A phenylalanine on a helix of the target sits at the center of this site, with both of the binder's first two helices resting against its ring. The target is a bacterial microcompartment domain-containing protein from Alphaproteobacteria, possibly a single domain of it.

Target sequence: MNIRIINAPLPEVVDMLERRMRPEARERLREQRFDAVGVMQTTVADLFYYADIAGKASNVFTVELFGSCPQHVSTLAFFGETSAVRLAMHAIENDAKAF

Starting design, an 87-residue minibinder: SPSIPERYARRMESYSKELYSGYKATEKKVKNDPKSLKFIRDLYKQTSENMADAMLDEMDDELERESGGKGREERRARRAARRARRQ

Co-folded model of the target and the binder:
Amino acid sequence: MNIRIINAPLPEVVDMLERRMRPEARERLREQRFDAVGVMQTTVADLFYYADIAGKASNVFTVELFGSCPQHVSTLAFFGETSAVRLAMHAIENDAKAF
Amino acid sequence: SPSIPERYARRMESYSKELYSGYKATEKKVKNDPKSLKFIRDLYKQTSENMADAMLDEMDDELERESGGKGREERRARRAARRARRQ
């Protein structure tokens, strides 16, 4: 499992992420206030489990990023305030450490 | 050797089974929490549609490379229809 937090992402970085979203998700993102994004890569088996953990830990806007599927790795993005994104990612990491 | 559409059908079936299994495990965990249940179900719908569209797009790209561009208009029409469903 691979986790990254991008604080104050450059507009170009946000544009790249938006191109990997469904149009509905892009519209909803425009309604969000955020200054950070957490990006997590996981298996499809664990996708929903970690999305639930993150969403219960803090107020983040969660979306799956669309991508190529040769050896498909599910990628979730969590948009929110810096503290909210940190809490969500720490909750995922703490659970992964427990097994 | 299986054809391109047959290979992608097998990949879609395998991926769909794995995605559904992960979804059901979490659905069971959150079944008594209506807010979480709705969130997980909505996410499953979105991820299922994303997977299907991504694999069909990839299949169409491979078919175009194999055919040297024959059938391009039909494949572009199918891709446009998939994109329209997402709007």
């Amino acid at each position: 499992m691979n986790i990254r937090i991008i604080n104050a992402p450059l507009p170009e970085v946000v544009d790249m992420l938006e191109r990997r979203m469904r149009p509905e998700a892009r519209e909803r993102l425009r309604e969000q206030r955020f200054d950070a994004v957490g990006v997590m890569q996981t298996t499809v088996a664990d996708l929903f489990y970690y999305a639930d953990i993150a969403g219960k830990a803090s107020n983040v806007f969660t979306v799956e990023l669309f991508g190529s599927c040769p050896q498909h790795v599910s990628t979730l993005a969590f948009f929110g305030e810096t503290s909210a994104v940190r809490l969500a990612m720490h909750a995922i990491e703490n659970d992964a450490k427990a097994f | 050797s299986p054809s391109i559409p047959e290979r992608y059908a097998r990949r879609m079936e395998s991926y769909s089974k794995e995605l559904y299994s992960g979804y059901k495990a979490t659905e069971k965990k959150v079944k008594n929490d209506p807010k979480s249940l709705k969130f997980i179900r909505d996410l499953y719908k979105q991820t299922s549609e994303n997977m299907a569209d991504a694999m069909l797009d990839e299949m169409d790209d491979e078919l175009e490379r194999e055919s040297g561009g024959k059938g391009r208009e039909e494949r572009r029409a199918r891709r446009a229809a998939r994109r329209a469903r997402r709007q």

Nothing is measured in a lab: the structures are predicted, and each effect is judged from the computed interface.

That central residue is target Phe48, surrounded by binder Leu19, Tyr23 and Thr26 from helix 1 and Ile40, Leu43 and Tyr44 from helix 2. Nearby, binder Lys29 forms a salt bridge with target Asp52. Farther along helix 2, binder Glu49, Asn50 and Asp53 meet a more polar patch of target Arg22, Glu64 and Phe66. Each variant is made from and compared with the template, the best design so far.

Ile40Phe + Tyr44Ala ranks about level with the starting design and is not kept. Both helix 2 positions still touch target Phe48, and the new ring also reaches target Ala51, while binder Thr26 loses its hydrogen bond to the backbone of target Tyr49. Added bulk at one position may offset lost bulk at the other.

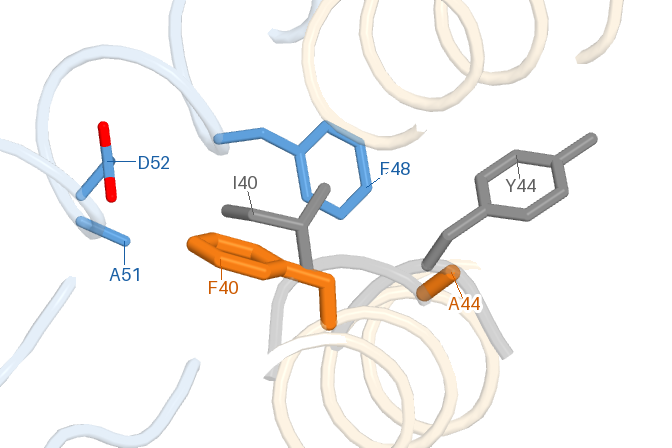
Ile40Phe + Tyr44Ala beside target Phe48, Ala51 and Asp52, with old side chains gray, new ones orange and target residues blue. In every panel, a dashed line is a polar contact in that particular model; some don't hold up in repeat predictions, and the text doesn't count them.

Asn50Leu + Asp53Trp is a far poorer predicted binder, with no reliable placement on the target. In the template, binder Asn50 hydrogen bonds to target Arg22 and Glu64, and binder Asp53 pairs with the same arginine. Leucine cannot make those hydrogen bonds and tryptophan has no charge, so the pair probably dismantles this polar network.

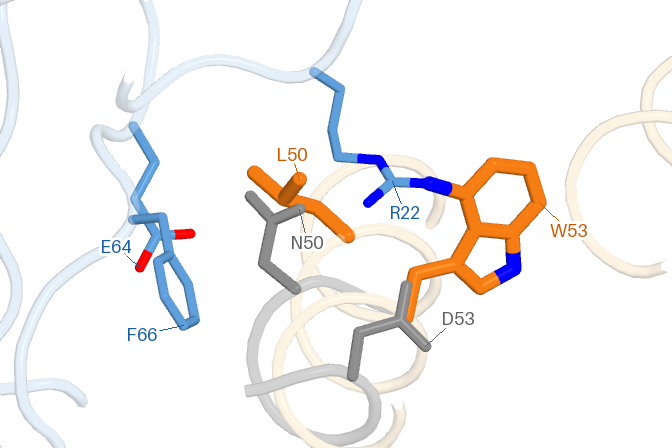
Asn50Leu + Asp53Trp with target Arg22, Glu64 and Phe66.

Arg11Met + Tyr23Phe leaves the ranking essentially unchanged, and the template stands. Binder Arg11 only grazes target Pro70, and methionine finds no lasting partner. Phenylalanine at binder position 23 lies against target Phe48 as tyrosine does, suggesting that the hydroxyl is dispensable.

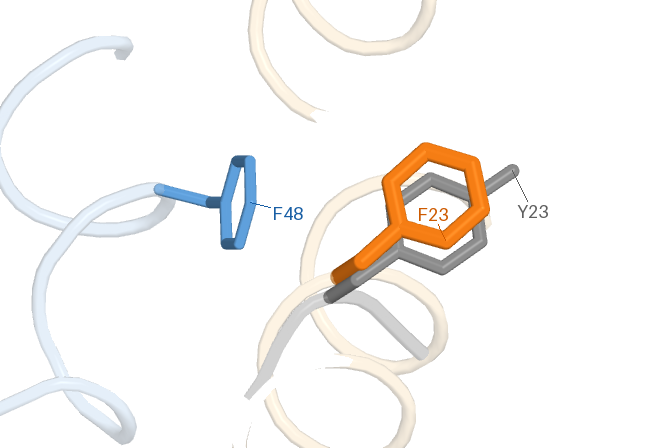
Tyr23Phe next to target Phe48.

Thr26Val + Ile40Arg is predicted to destabilize the complex greatly, leaving its arrangement uncertain. Both original residues touch target Phe48. Valine lacks the hydroxyl that threonine can offer the backbone of target Tyr49, and arginine would bring a charge against the aromatic core. Either change could be responsible.

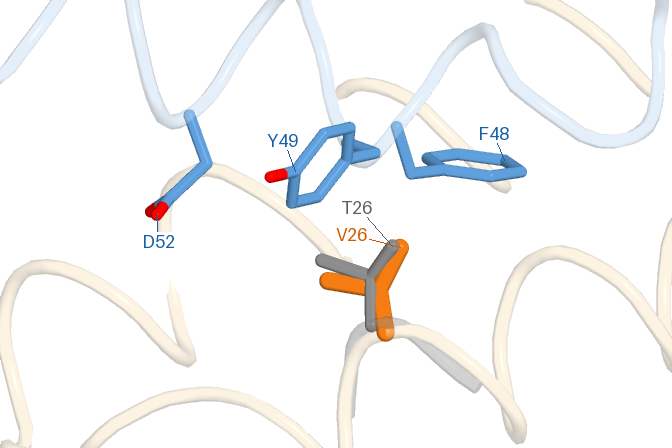
Thr26Val with target Phe48, Tyr49 and Asp52.

Thr47Gln + Gln87Trp ranks far worse and yields no dependable model of the complex. Binder Thr47 fits against target Leu47 and Glu64, while the binder's terminal Gln87 touches target Pro23. A longer side chain may crowd the middle of helix 2, though the bulky tryptophan cannot be excluded as the cause.

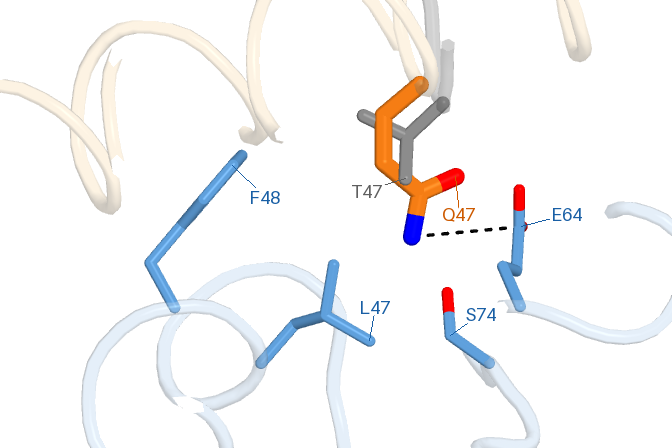
Thr47Gln among target Leu47, Phe48, Glu64 and Ser74.

Leu19Phe + Asp33Gly is expected to be a much weaker binder, and its position on the target is unresolved. Binder Leu19 nestles against target Val44 and Phe48, where a rigid ring may not fit. Binder Asp33 only brushes target Lys56, but glycine could loosen the loop between helices 1 and 2.

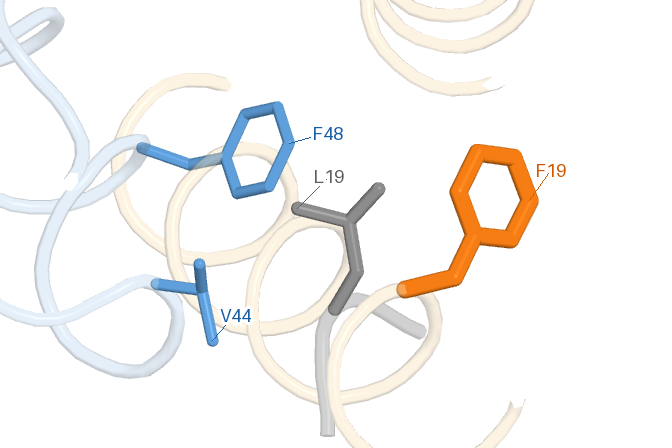
Leu19Phe beside target Val44 and Phe48.

Tyr23Glu + Glu49Arg is a poorer predicted binder. Glutamate at binder position 23 still touches target Phe48 but offers it a carboxylate in place of a ring. At binder position 49, the salt bridge to target Arg22 gives way to two neighboring positive charges, despite some packing and a backbone hydrogen bond. Both mismatches plausibly contribute.

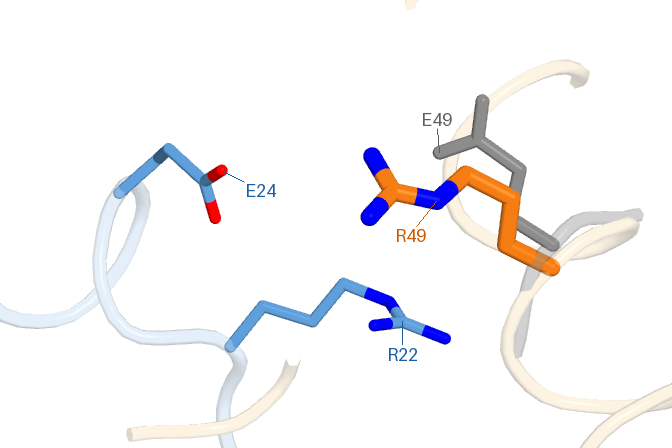
Glu49Arg with target Arg22 and Glu24.

With Asn50Leu + Met55Tyr, the design ranks far worse and has no convincing docked position. Binder Met55 has no persistent target contact to lose, whereas binder Asn50 links target Arg22 and Glu64. A second large drop involving Asn50Leu points toward those missing hydrogen bonds, although the replacement is never tested alone.

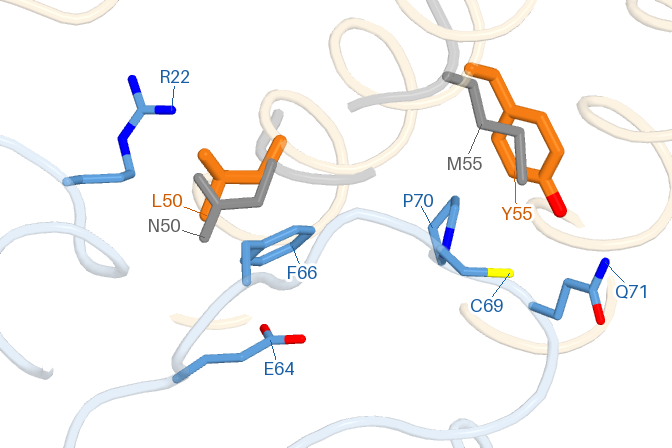
Asn50Leu + Met55Tyr with target Arg22, Glu64, Phe66 and Pro70.

Tyr23Phe + Glu49Leu is a far better predicted binder and becomes the template. Binder Phe23 keeps the contact with target Phe48. Binder Leu49 trades the salt bridge with target Arg22 for packing against that residue, and binder Asp53 now also touches target Phe66. Since Tyr23Phe makes little difference alongside Arg11Met, the leucine is the likelier contributor, though it is not isolated. Arginine has a long hydrocarbon stem, and covering it may be worth more than another exposed charge pair.

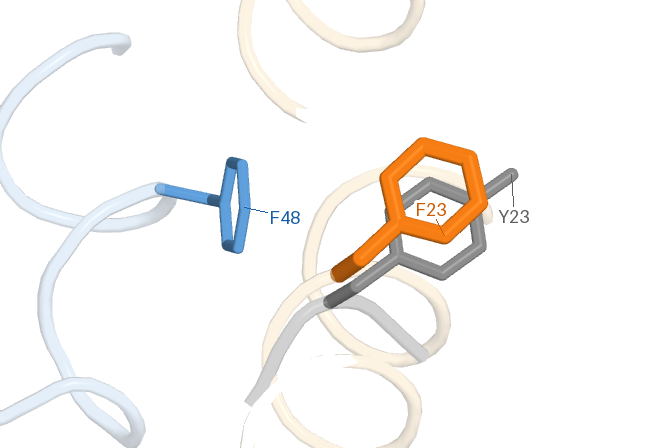
Tyr23Phe and target Phe48.

Asn50Met + Met55Leu is predicted to destabilize the new complex severely, with no trustworthy binding geometry. Binder position 55 again has no steady partner in the template. Methionine at position 50 is flexible but cannot reproduce the amide's hydrogen bonds to target Arg22 and Glu64, which supports a need for polar chemistry there.

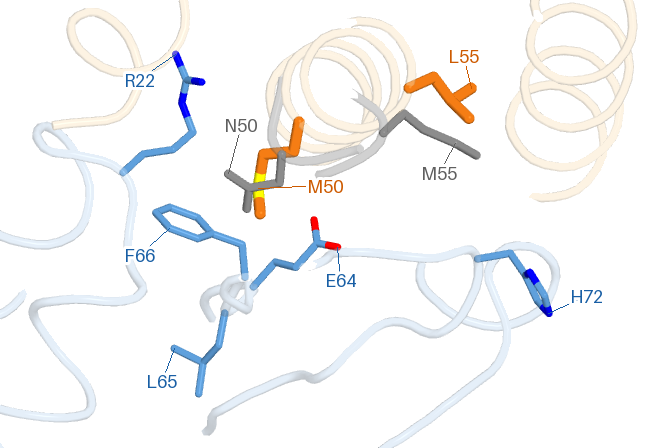
Asn50Met + Met55Leu with target Arg22, Glu64, Phe66 and His72.

Glu18Ile + Thr47Ser ranks worse. On helix 1, isoleucine retains the contacts with target Val44 and Ala45 and adds target His72. On helix 2, serine hydrogen bonds to target Glu64 but gives up threonine's packing against target Leu47 and Phe48. The missing methyl group is a plausible cost, as is the loss of the glutamate.

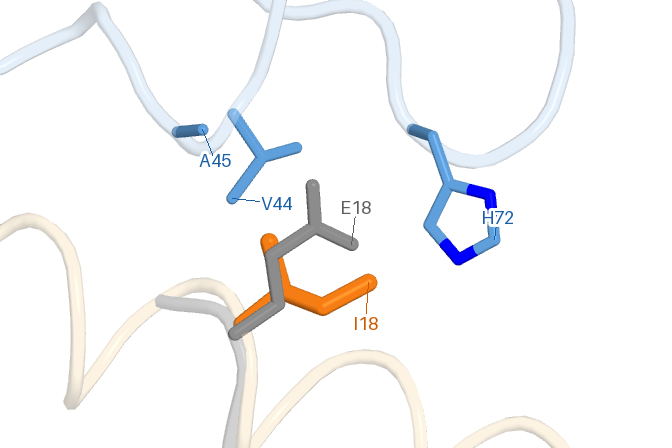
Glu18Ile beside target Val44, Ala45 and His72.

Leu19His + Asn50Trp gives a far poorer predicted binder that cannot be placed with confidence. Histidine would put a polar ring against the hydrophobic target Val44 and Phe48, and tryptophan would put a large indole where a small amide bridges target Arg22 and Glu64. Both patches may be disturbed at once.

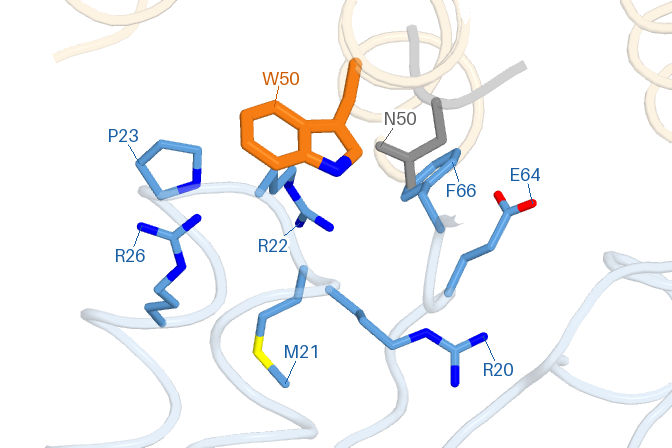
Asn50Trp with target Arg22, Arg26, Glu64 and Phe66.

Tyr15His + Tyr44Val is expected to be a much weaker binder, with no settled binding mode. In the template, binder Tyr15 lies against target Gln71 and His72, and binder Tyr44 against target Phe48. Shrinking both could remove useful surface, but alanine is tolerated at position 44 alongside Ile40Phe, so the contacts do not fully explain the drop.

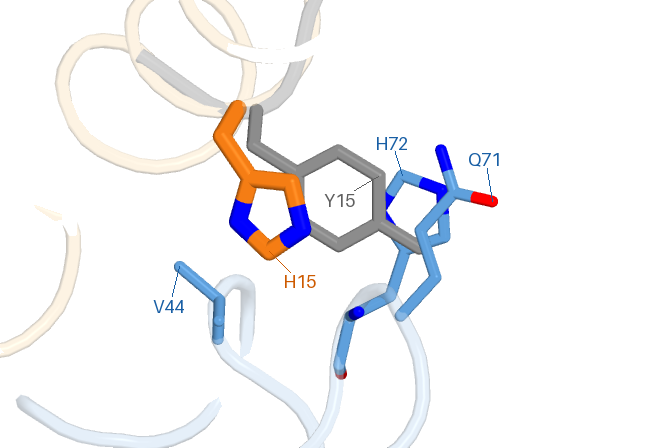
Tyr15His with target Val44, Gln71 and His72.

Tyr44Met + Arg86Phe is predicted to destabilize the complex. Methionine still reaches target Phe48, although binder Ile40 no longer does. On helix 3, phenylalanine removes a positive charge near target Arg22, but the backbone hydrogen bond to target Arg26 disappears. The lost contacts may outweigh any relief from repulsion.

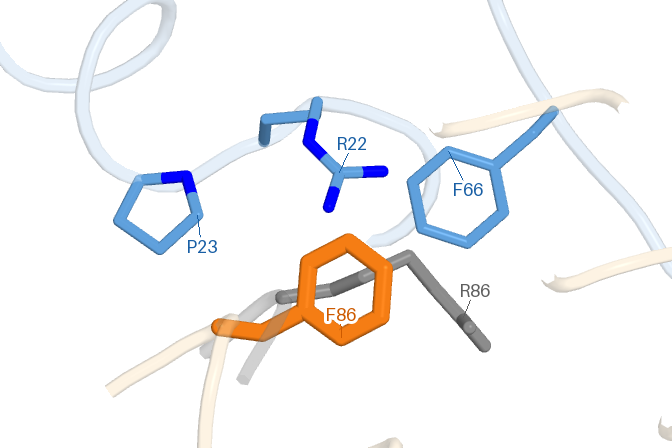
Arg86Phe beside target Arg22, Pro23 and Phe66.

Phe39Tyr + Glu58Lys ranks about the same and is not carried forward. The tyrosine, early in helix 2, adds hydrogen bonds to target Thr62 and the backbone of target Ala51, while binder position 58 has no lasting contact in either form. The new bonds may merely replace those these groups would make with water.

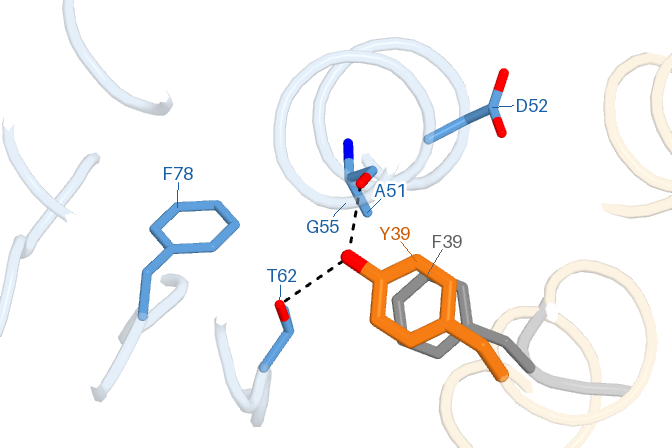
Phe39Tyr with target Ala51, Gly55 and Thr62.

Tyr15Gln + Phe39Asn ranks better and becomes the template. Glutamine keeps the contact with target His72 but not Gln71, and asparagine lets go of target Ala51 and Thr62. Binder Leu43 meanwhile gains target Val63 and Leu76, although binder Ile40 leaves target Phe48 and binder Lys38 nears the similarly charged target Arg28. Helix 2 may seat more favorably around Leu43, but neither replacement can be credited alone.

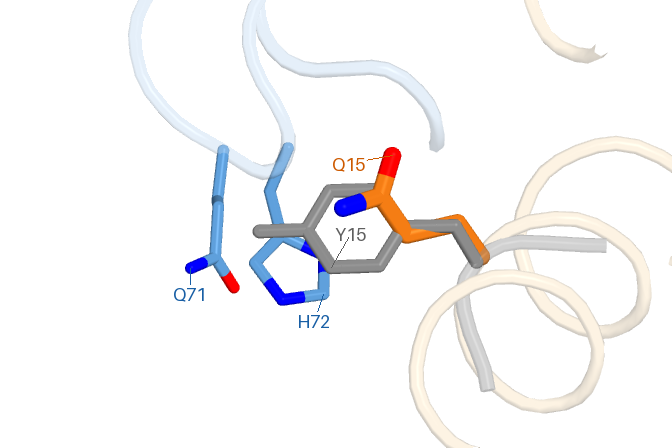
Tyr15Gln beside target Gln71 and His72.

Phe23Met + Lys29Glu is a far poorer predicted binder. Methionine still touches target Phe48, without an aromatic face. The charge reversal removes the salt bridge to target Asp52, leaving glutamate just skimming target Lys56, and binder Thr26 loses its hydrogen bond to the backbone of target Tyr49. Together these changes probably loosen this end of helix 1.

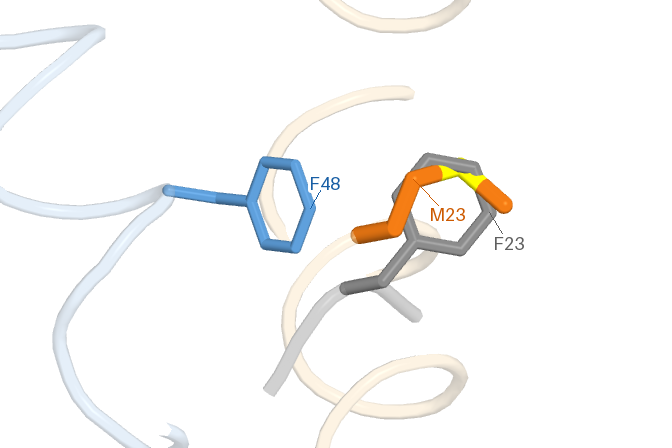
Phe23Met next to target Phe48.

The best design overall carries Tyr15Gln + Tyr23Phe + Phe39Asn + Glu49Leu. It ranks far better than the starting design, and its interface is predicted with confidence.

Final sequence: SPSIPERYARRMESQSKELYSGFKATEKKVKNDPKSLKNIRDLYKQTSLNMADAMLDEMDDELERESGGKGREERRARRAARRARRQ

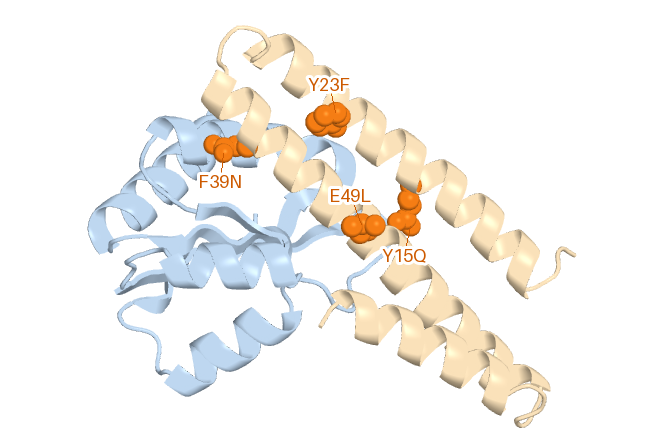
The whole final complex, with the target pale blue, the binder pale orange and side chains that differ from the start as orange spheres.

The predictions favor a hydrophobic collar around target Phe48: leucine at binder position 19, an aromatic ring at 23, and Leu43 reaching toward target Val63 and Leu76. At its edges they favor threonine at binder positions 26 and 47, offering both a methyl and a hydroxyl, and a positive Lys29 opposite target Asp52. Around target Arg22, they favor binder Asn50 for hydrogen bonds that also reach target Glu64, with binder Asp53 supplying the salt bridge and Leu49 the nonpolar cover. Binder positions 15 and 39 need not be aromatic, since glutamine and asparagine together rank better there.

The predictions argue against hydrophobic residues at binder position 50, rings at 19, a negative charge at 23 or 29, and a positive charge at 40 or 49. Extra hydrogen bonds at the rim bring no assured predicted gain. Because every replacement is tested in a pair, these preferences are inferences, and the most consistently supported is to keep Asn50.